# A minibinder against the Ig-like domain of endoglucanase C

The starting design was a 93-residue minibinder that laid three strands and a helix against the Ig-like domain of Cellulomonas fimi endoglucanase C.

Target sequence: AAPVVTQHPADVRARVGTRAVFRAAADGYPTPCVVWQVRWGGGSWRPIPWATSTTLSVPVTVLAAGTEYRAVFTNAVGTAATEPAELAVQ

Starting design: SKLIEDRSAVLQAPDGLLMIALFVRRYEDGRVEASAIAGLRATPETEEEKIKKLAKASEKFLELLKKMSFEEALEAFAKDLSDAFGTKVTYTQ

The two are predicted to dock like this:
Amino acid sequence: AAPVVTQHPADVRARVGTRAVFRAAADGYPTPCVVWQVRWGGGSWRPIPWATSTTLSVPVTVLAAGTEYRAVFTNAVGTAATEPAELAVQ
Amino acid sequence: SKLIEDRSAVLQAPDGLLMIALFVRRYEDGRVEASAIAGLRATPETEEEKIKKLAKASEKFLELLKKMSFEEALEAFAKDLSDAFGTKVTYTQ
């Protein structure tokens, strides 16, 4: 069965110098793999090549301001993306 | 204001120690926006220090972008990160 999102990431507020954590999950068979995507300023979604776990842990810097994240789950049958979550840098 | 530059780069250190996807926009009115997402290989004893080093270098990068070209600022960023992390950080555009 094609992937179905079961957990969407929540918005995170975090201070510079800490980590922001986003979690996502999906059901599907074969078990879906995941890649996270980022966008900012209303731009296009771009994959984060190293972010291939259902947990995304982001070091927070001034450059993380205004970023949004989503997880994209894929298996041989299909693909599904989560709702976006925003990182608010304090 | 009109977008006049939209650039990106990936910076990385050996063995996945540090990876950064970096995006920069310049606008006709002089505004500069920069965004990056970083990955750091977890080592519990040094993680907080690594995040602080990355954050400090990132603040300097943003300031340098206001004063110089993307290429010049990117080169300085890679050098600062190399110094901070004790390994060569390289980049591709």

The binder's second and third strands covered the target's Trp40, Ile48 and Trp50, and binder Ala36 formed a backbone hydrogen bond with target Leu63. The helix ran across the target's Arg19, Pro59 and Thr61. All structures and binding effects here were computed, and only experiments could confirm them.

## Step 1: A21L + G39K

A21L + G39K was predicted to stabilize the complex and became the working design. Leu21, on the second strand, kept alanine's contact with target Trp50, while Lys39, on the third, lay against a ring that glycine had only grazed. Fuller coverage of the tryptophan may explain the gain, though neither change was tested alone.

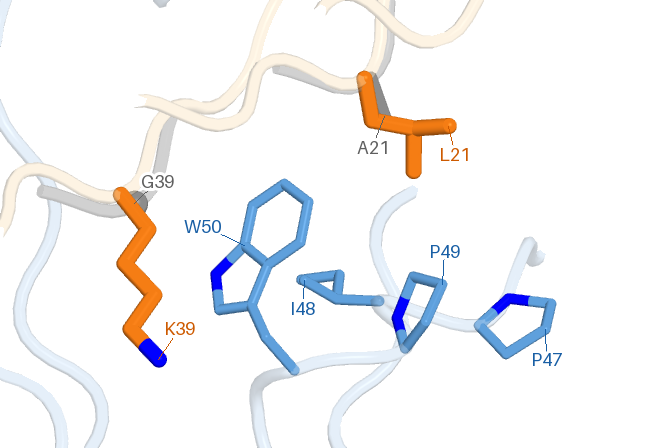
A21L + G39K near target Ile48 and Trp50, with old side chains in gray, new ones in orange and target residues in blue. Throughout, dashed lines are the polar contacts of just the one model drawn; the text follows the consensus of the predictions, so the two can differ.

## Step 2: M19W + L62F

M19W + L62F was expected to hurt and was dropped. Trp19 reached beyond target Trp50 to Ile48 and Pro49, but the binder's Leu21 and Ile37 lost Trp50. On the helix, Phe62 gave up leucine's contact with target Leu63. The larger rings may have disrupted more useful packing than they added.

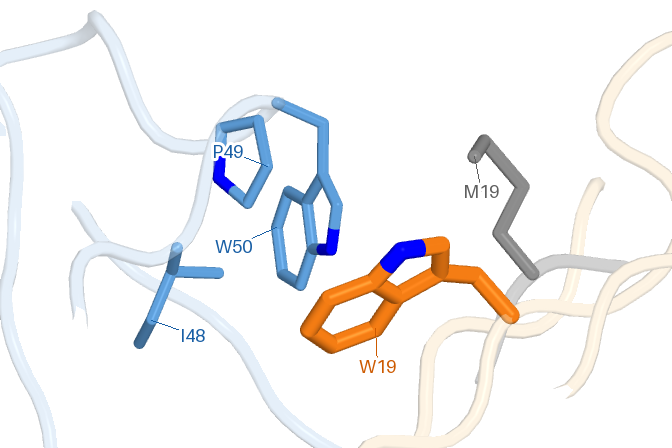
M19W beside target Ile48, Pro49 and Trp50.

## Step 3: E47Q

The single change E47Q was expected to help, and it was kept. This helix position traded a salt bridge with target Arg19 for a hydrogen bond and packing, and the backbone of binder Leu40 gained a hydrogen bond to the same arginine. Neutral glutamine perhaps let Arg19 settle where it could reach both partners.

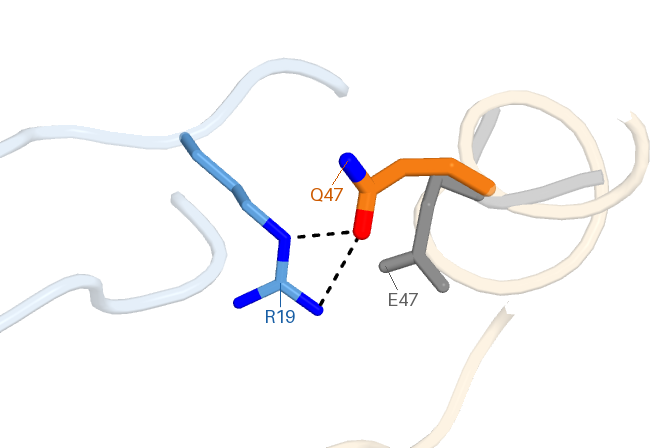
E47Q next to target Arg19.

## Step 4: I37M

I37M left predicted binding about the same and was not adopted. From the third strand, isoleucine had touched the target's Val38, Ile48 and Tyr69. Methionine lost Val38 but extended to Trp50, Leu56 and Val58. The cost of ordering a flexible side chain may have offset its longer reach.

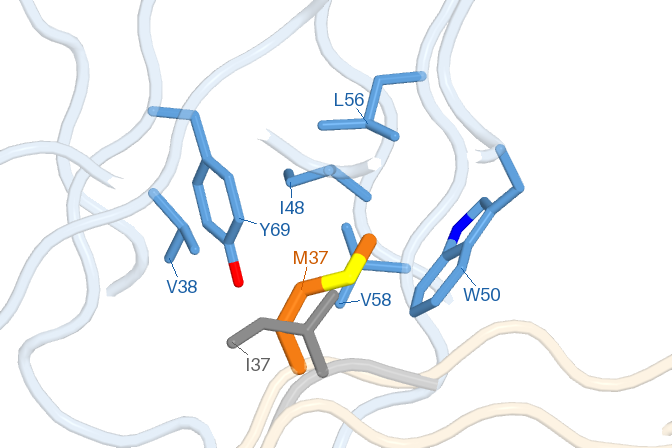
I37M among target Val38, Ile48, Trp50, Leu56, Val58 and Tyr69.

## Step 5: S35A + I37V

Predicted to stabilize the complex, S35A + I37V entered the working design. Ala35 rested on target Trp40 as serine had, without a hydroxyl to bury. Val37 kept the target's Ile48 and Tyr69 and exchanged Val38 for Trp50 and Val58, while binder Phe23 picked up Val38. The smaller pair may have seated the sheet better, but their shares were not separated.

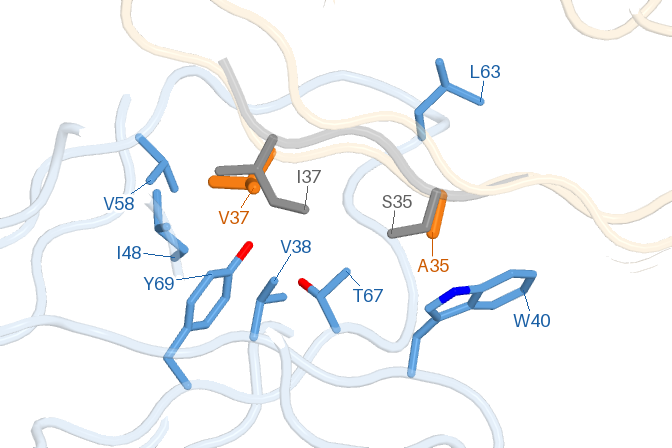
S35A + I37V facing target Trp40, Ile48, Val58 and Tyr69.

## Step 6: R25I + A38V

R25I + A38V was predicted to destabilize the complex severely and was discarded. Ile25 still touched target Trp40 but could not replace arginine's hydrogen bonds to the backbone of Trp40 and Gly41. Binder position 38 shifted from target Pro59 to Thr61, and binder Leu40 lost its bond to target Arg19. Lost polar anchors, crowding by valine, or both could be responsible.

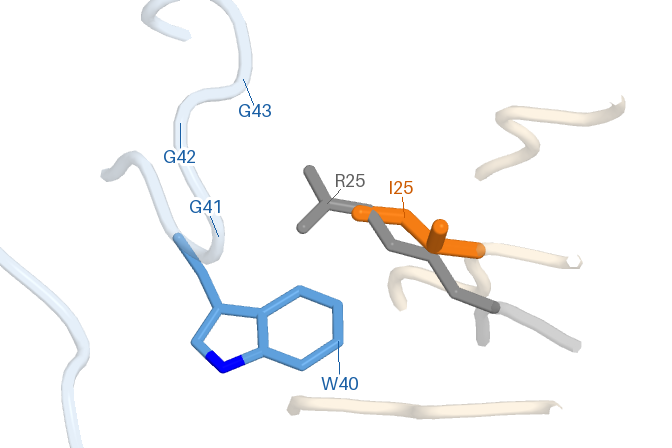
R25I by the target loop from Trp40 to Gly43.

## Step 7: L22Y

L22Y was expected to hurt, so leucine stayed. Leu22, on the second strand, had only brushed target Leu63, and tyrosine found no lasting partner on the target. The contacts did not explain the penalty.

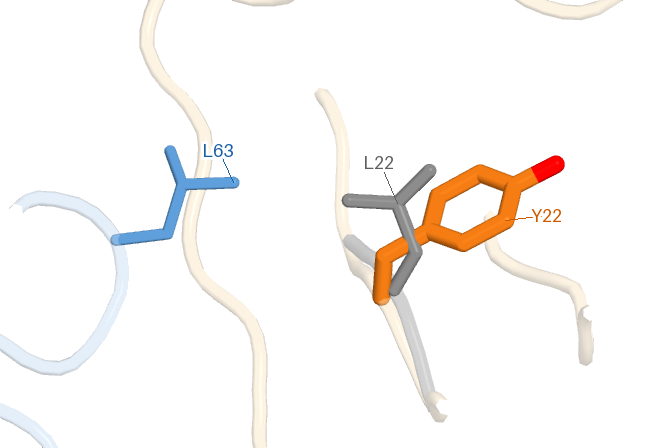
L22Y near target Leu63.

## Step 8: A36G + L40E

The pair A36G + L40E was predicted to destabilize the complex and was set aside. Gly36 preserved the backbone bond to target Leu63 but lost alanine's packing there. Glu40 formed a salt bridge with target Arg19, while the hydrogen bonds to it from the binder's backbone and Gln47 disappeared. As in step 3, a charge pair may have been worth less than those bonds, although glycine could also have been costly.

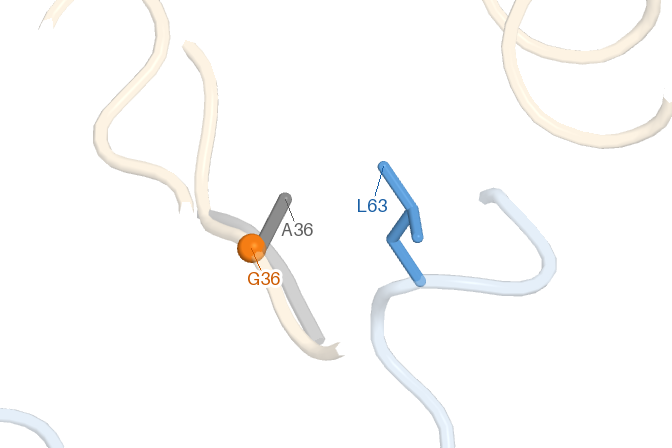
A36G against target Leu63.

## Step 9: F23P + V37I

F23P + V37I was expected to hurt and was not retained. Phe23 had spanned the target's Val38, Trp40 and Arg46, whereas proline reached only Trp40. Ile37 regained target Val38 at the expense of Trp50 and Val58. Proline lacks the backbone NH used in strand pairing, so distortion of the sheet was also plausible.

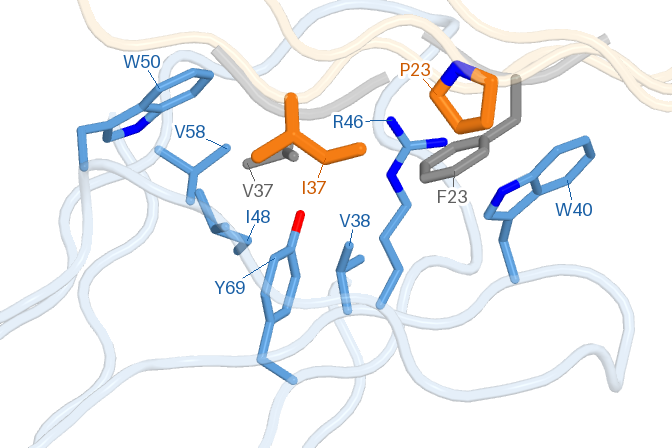
F23P + V37I with target Val38, Trp40, Arg46 and Trp50.

## Step 10: K39P + L40F

A large predicted destabilization ruled out K39P + L40F. Pro39 added the target's Ile48, Leu56 and Val58 to lysine's contact with Trp50. Phe40 met target Pro59 and made a backbone bond with Ser57 in place of the one to Arg19. These new contacts may have come at the price of bending the third strand.

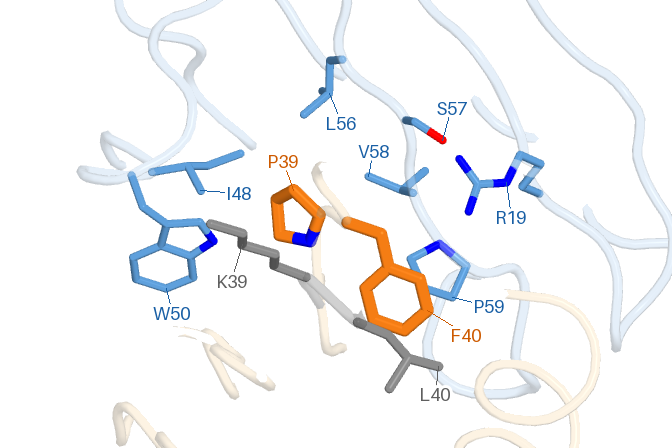
K39P + L40F amid target Arg19, Trp50, Ser57 and Pro59.

## Step 11: L22M + E33R

L22M + E33R was computed to be neutral, and the working design stood. Met22 made no steady target contact, much like leucine, and Arg33 leaned on target Trp40 as glutamate had. The tolerated charge reversal suggested that charge mattered little at position 33.

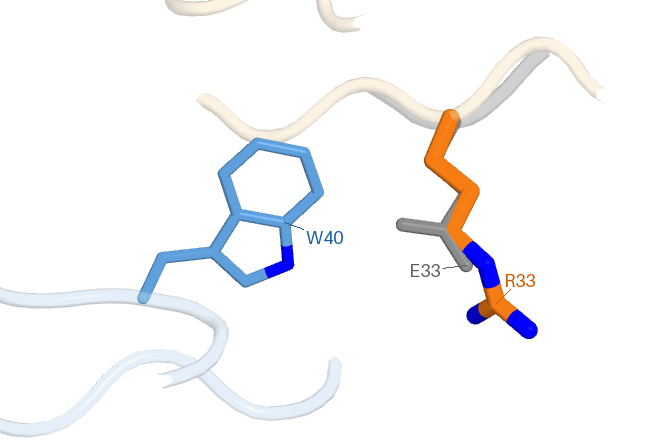
E33R alongside target Trp40.

## Step 12: A35Y + I51F

No clear effect was predicted for A35Y + I51F, which was left out. On the helix, Phe51 covered the same target residues as isoleucine: Gly17, Thr18, Arg19 and Pro59. Tyr35 kept target Trp40 and added Thr67, but binder Arg25 lost its bonds to the target backbone, possibly cancelling any gain.

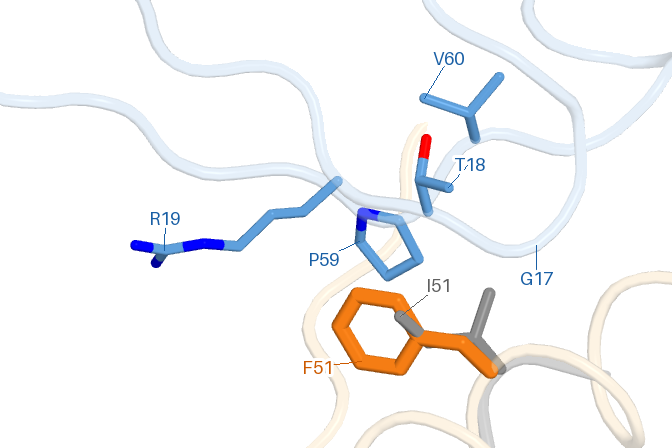
I51F over target Gly17, Thr18, Arg19 and Pro59.

## Step 13: L21T

On its own, L21T was predicted to destabilize the complex, so Leu21 remained. Threonine hydrogen-bonded to target Trp50 where leucine had packed against it, and binder Glu33 lost target Trp40. Despite gains elsewhere, including a salt bridge from binder Asp6 to target Arg46, nonpolar cover for Trp50 appeared more valuable.

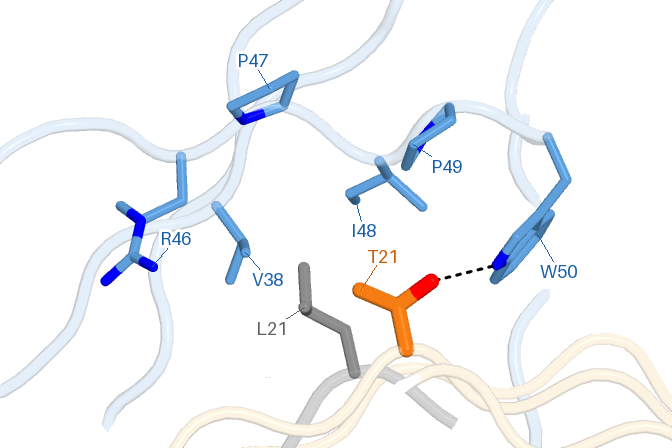
L21T near target Arg46, Ile48 and Trp50.

## Step 14: V37I + K39G

V37I + K39G restored two starting residues with little expected effect and was not carried forward. Ile37 swapped target Trp50 for Val38, and Gly39 scarcely reached Trp50. This hinted that A21L and S35A had mattered more than their partners, without proving it.

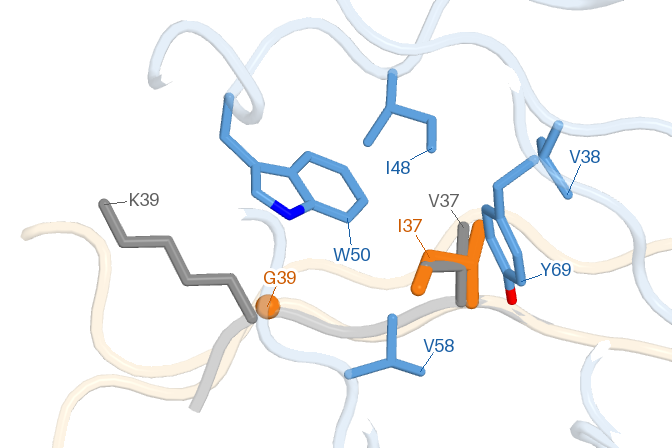
V37I + K39G beside target Val38, Ile48 and Trp50.

## Step 15: S8T + K39Q

Predicted binding hardly moved with S8T + K39Q, and neither change was kept. On the first strand, Thr8 turned a glancing contact with target Arg46 into a hydrogen bond. Gln39 lay on target Trp50 as lysine had, suggesting that the positive charge was dispensable.

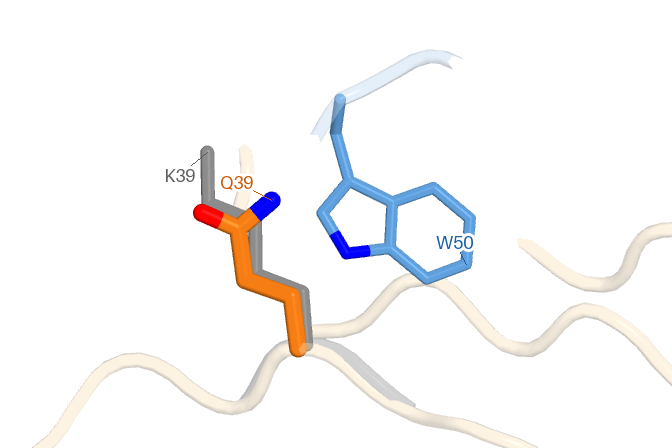
K39Q against target Trp50.

## Step 16: S8L + A35R

S8L + A35R was expected neither to help nor to hurt and was passed over. Leu8 packed against target Arg46, which serine had only skimmed. Arg35 kept target Trp40, added Thr67 and bonded to the backbone of Ala65. As with Tyr35, binder Arg25 lost its bonds to the target backbone, so bulk at position 35 may simply have traded one interaction for another.

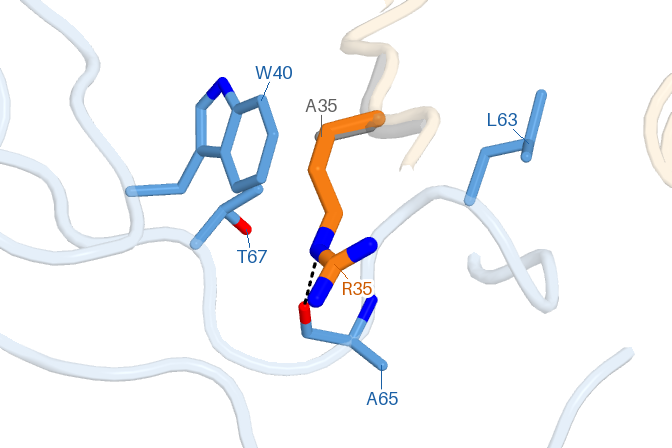
A35R among target Trp40, Leu63, Ala65 and Thr67.

## Step 17: A34Y

A34Y made no appreciable difference to predicted stability, so alanine stayed. Ala34 had hardly reached the target, whereas Tyr34 settled on target Leu63, joined by binder Phe61. Binder Arg25 again lost its bonds to target Trp40 and Gly41, which may have balanced the added packing.

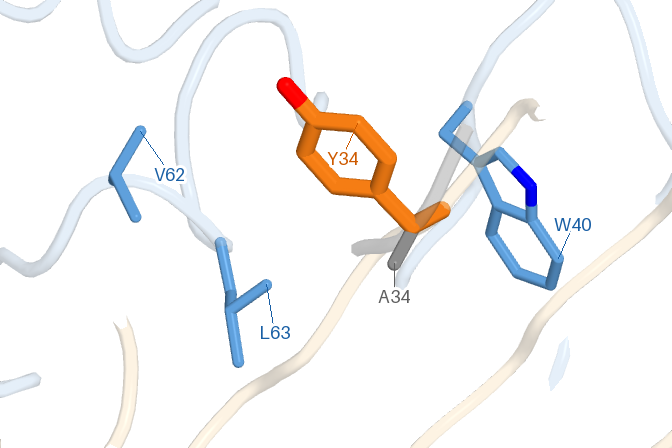
A34Y near target Trp40, Val62 and Leu63.

## Step 18: V37I + L40W

V37I + L40W was expected to hurt badly and was rejected. Ile37 touched only target Val38, abandoning Ile48, Trp50, Val58 and Tyr69. The binder's new Trp40 met target Pro59 but lost the backbone bond to Arg19. Since isoleucine had been tolerated in step 14, the bulky tryptophan or the combination was the likelier cause.

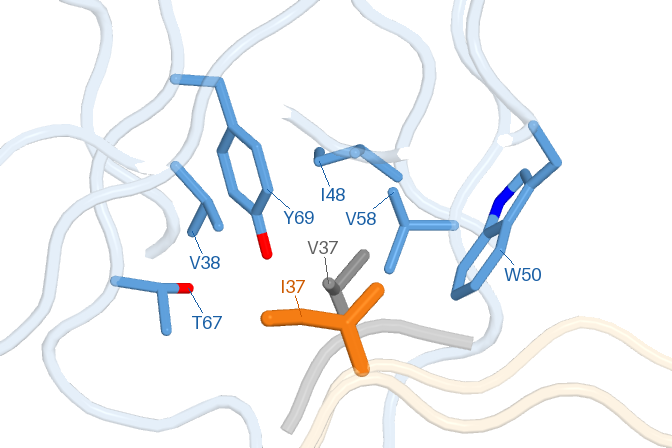
V37I with target Val38, Ile48, Trp50, Val58 and Tyr69.

## Step 19: V37Q + Q47E

V37Q + Q47E was predicted to destabilize the complex greatly, leaving the working design unchanged. Gln37 hydrogen-bonded to target Tyr69 but lost Trp50 and Val58, and burying its amide in a hydrophobic patch was probably costly. Glu47 returned to the salt bridge with target Arg19, undoing the favorable change of step 3.

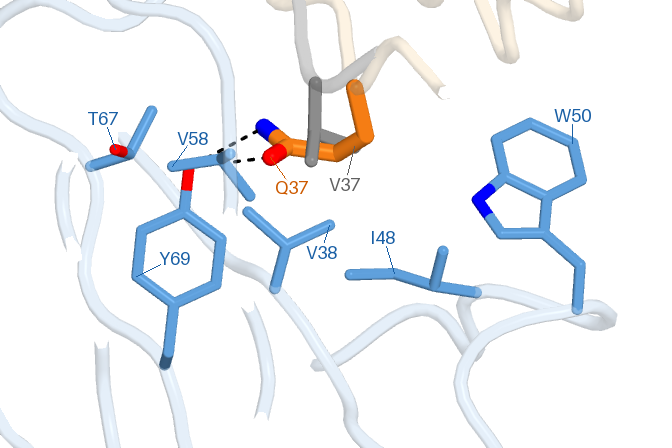
V37Q facing target Val38, Ile48 and Tyr69.

## The final design and what the target wants

The best design was the one reached in step 5. It carried A21L + S35A + I37V + G39K + E47Q and was predicted to bind far better than the start, with a confidently modelled interface.

Final design: SKLIEDRSAVLQAPDGLLMILLFVRRYEDGRVEAAAVAKLRATPETQEEKIKKLAKASEKFLELLKKMSFEEALEAFAKDLSDAFGTKVTYTQ

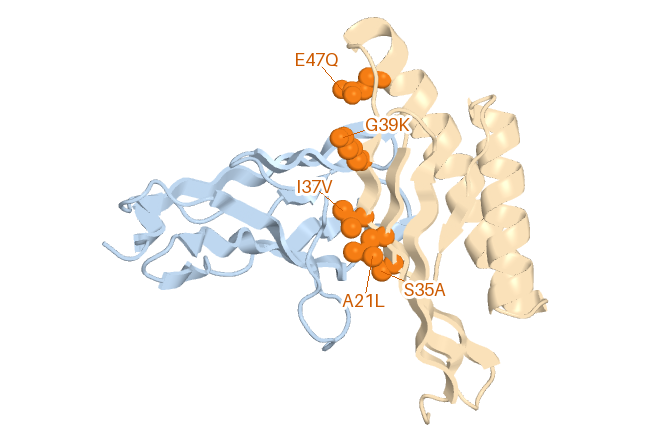
The whole final complex, with the target in pale blue, the binder in pale orange and side chains that differ from the start as orange spheres.

The predictions favored a closely fitting, largely nonpolar sheet face. On the binder, that meant leucine at 21 over target Trp50, phenylalanine at 23 and alanine at 35 against target Trp40, and valine or a similar hydrophobic residue at 37 among the target's Ile48, Val58 and Tyr69. Binder Ala36 and Ala38 sat against target Leu63 and Pro59, and the helix added hydrophobic cover for Pro59 through Ile51 and Leu54.

Around this core, the predictions favored hydrogen bonds: binder Arg25 to the backbone of target Trp40 and Gly41, the binder's Ala36 backbone to target Leu63, and the binder's neutral Gln47 and Leu40 backbone to target Arg19. Binder positions 8, 33, 34, 35 and 51 accepted other side chains without net gain, as did 39 apart from proline.

The predictions argued against threonine at 21, tyrosine at 22 and glutamate at 47. Paired changes, where blame was less certain, also warned against strand prolines, aromatic or acidic residues at 40, a polar residue at 37, large rings at 19 and 62, and replacing Arg25, Ala36 or Ala38. Extra contacts seldom improved predicted binding when they displaced existing ones.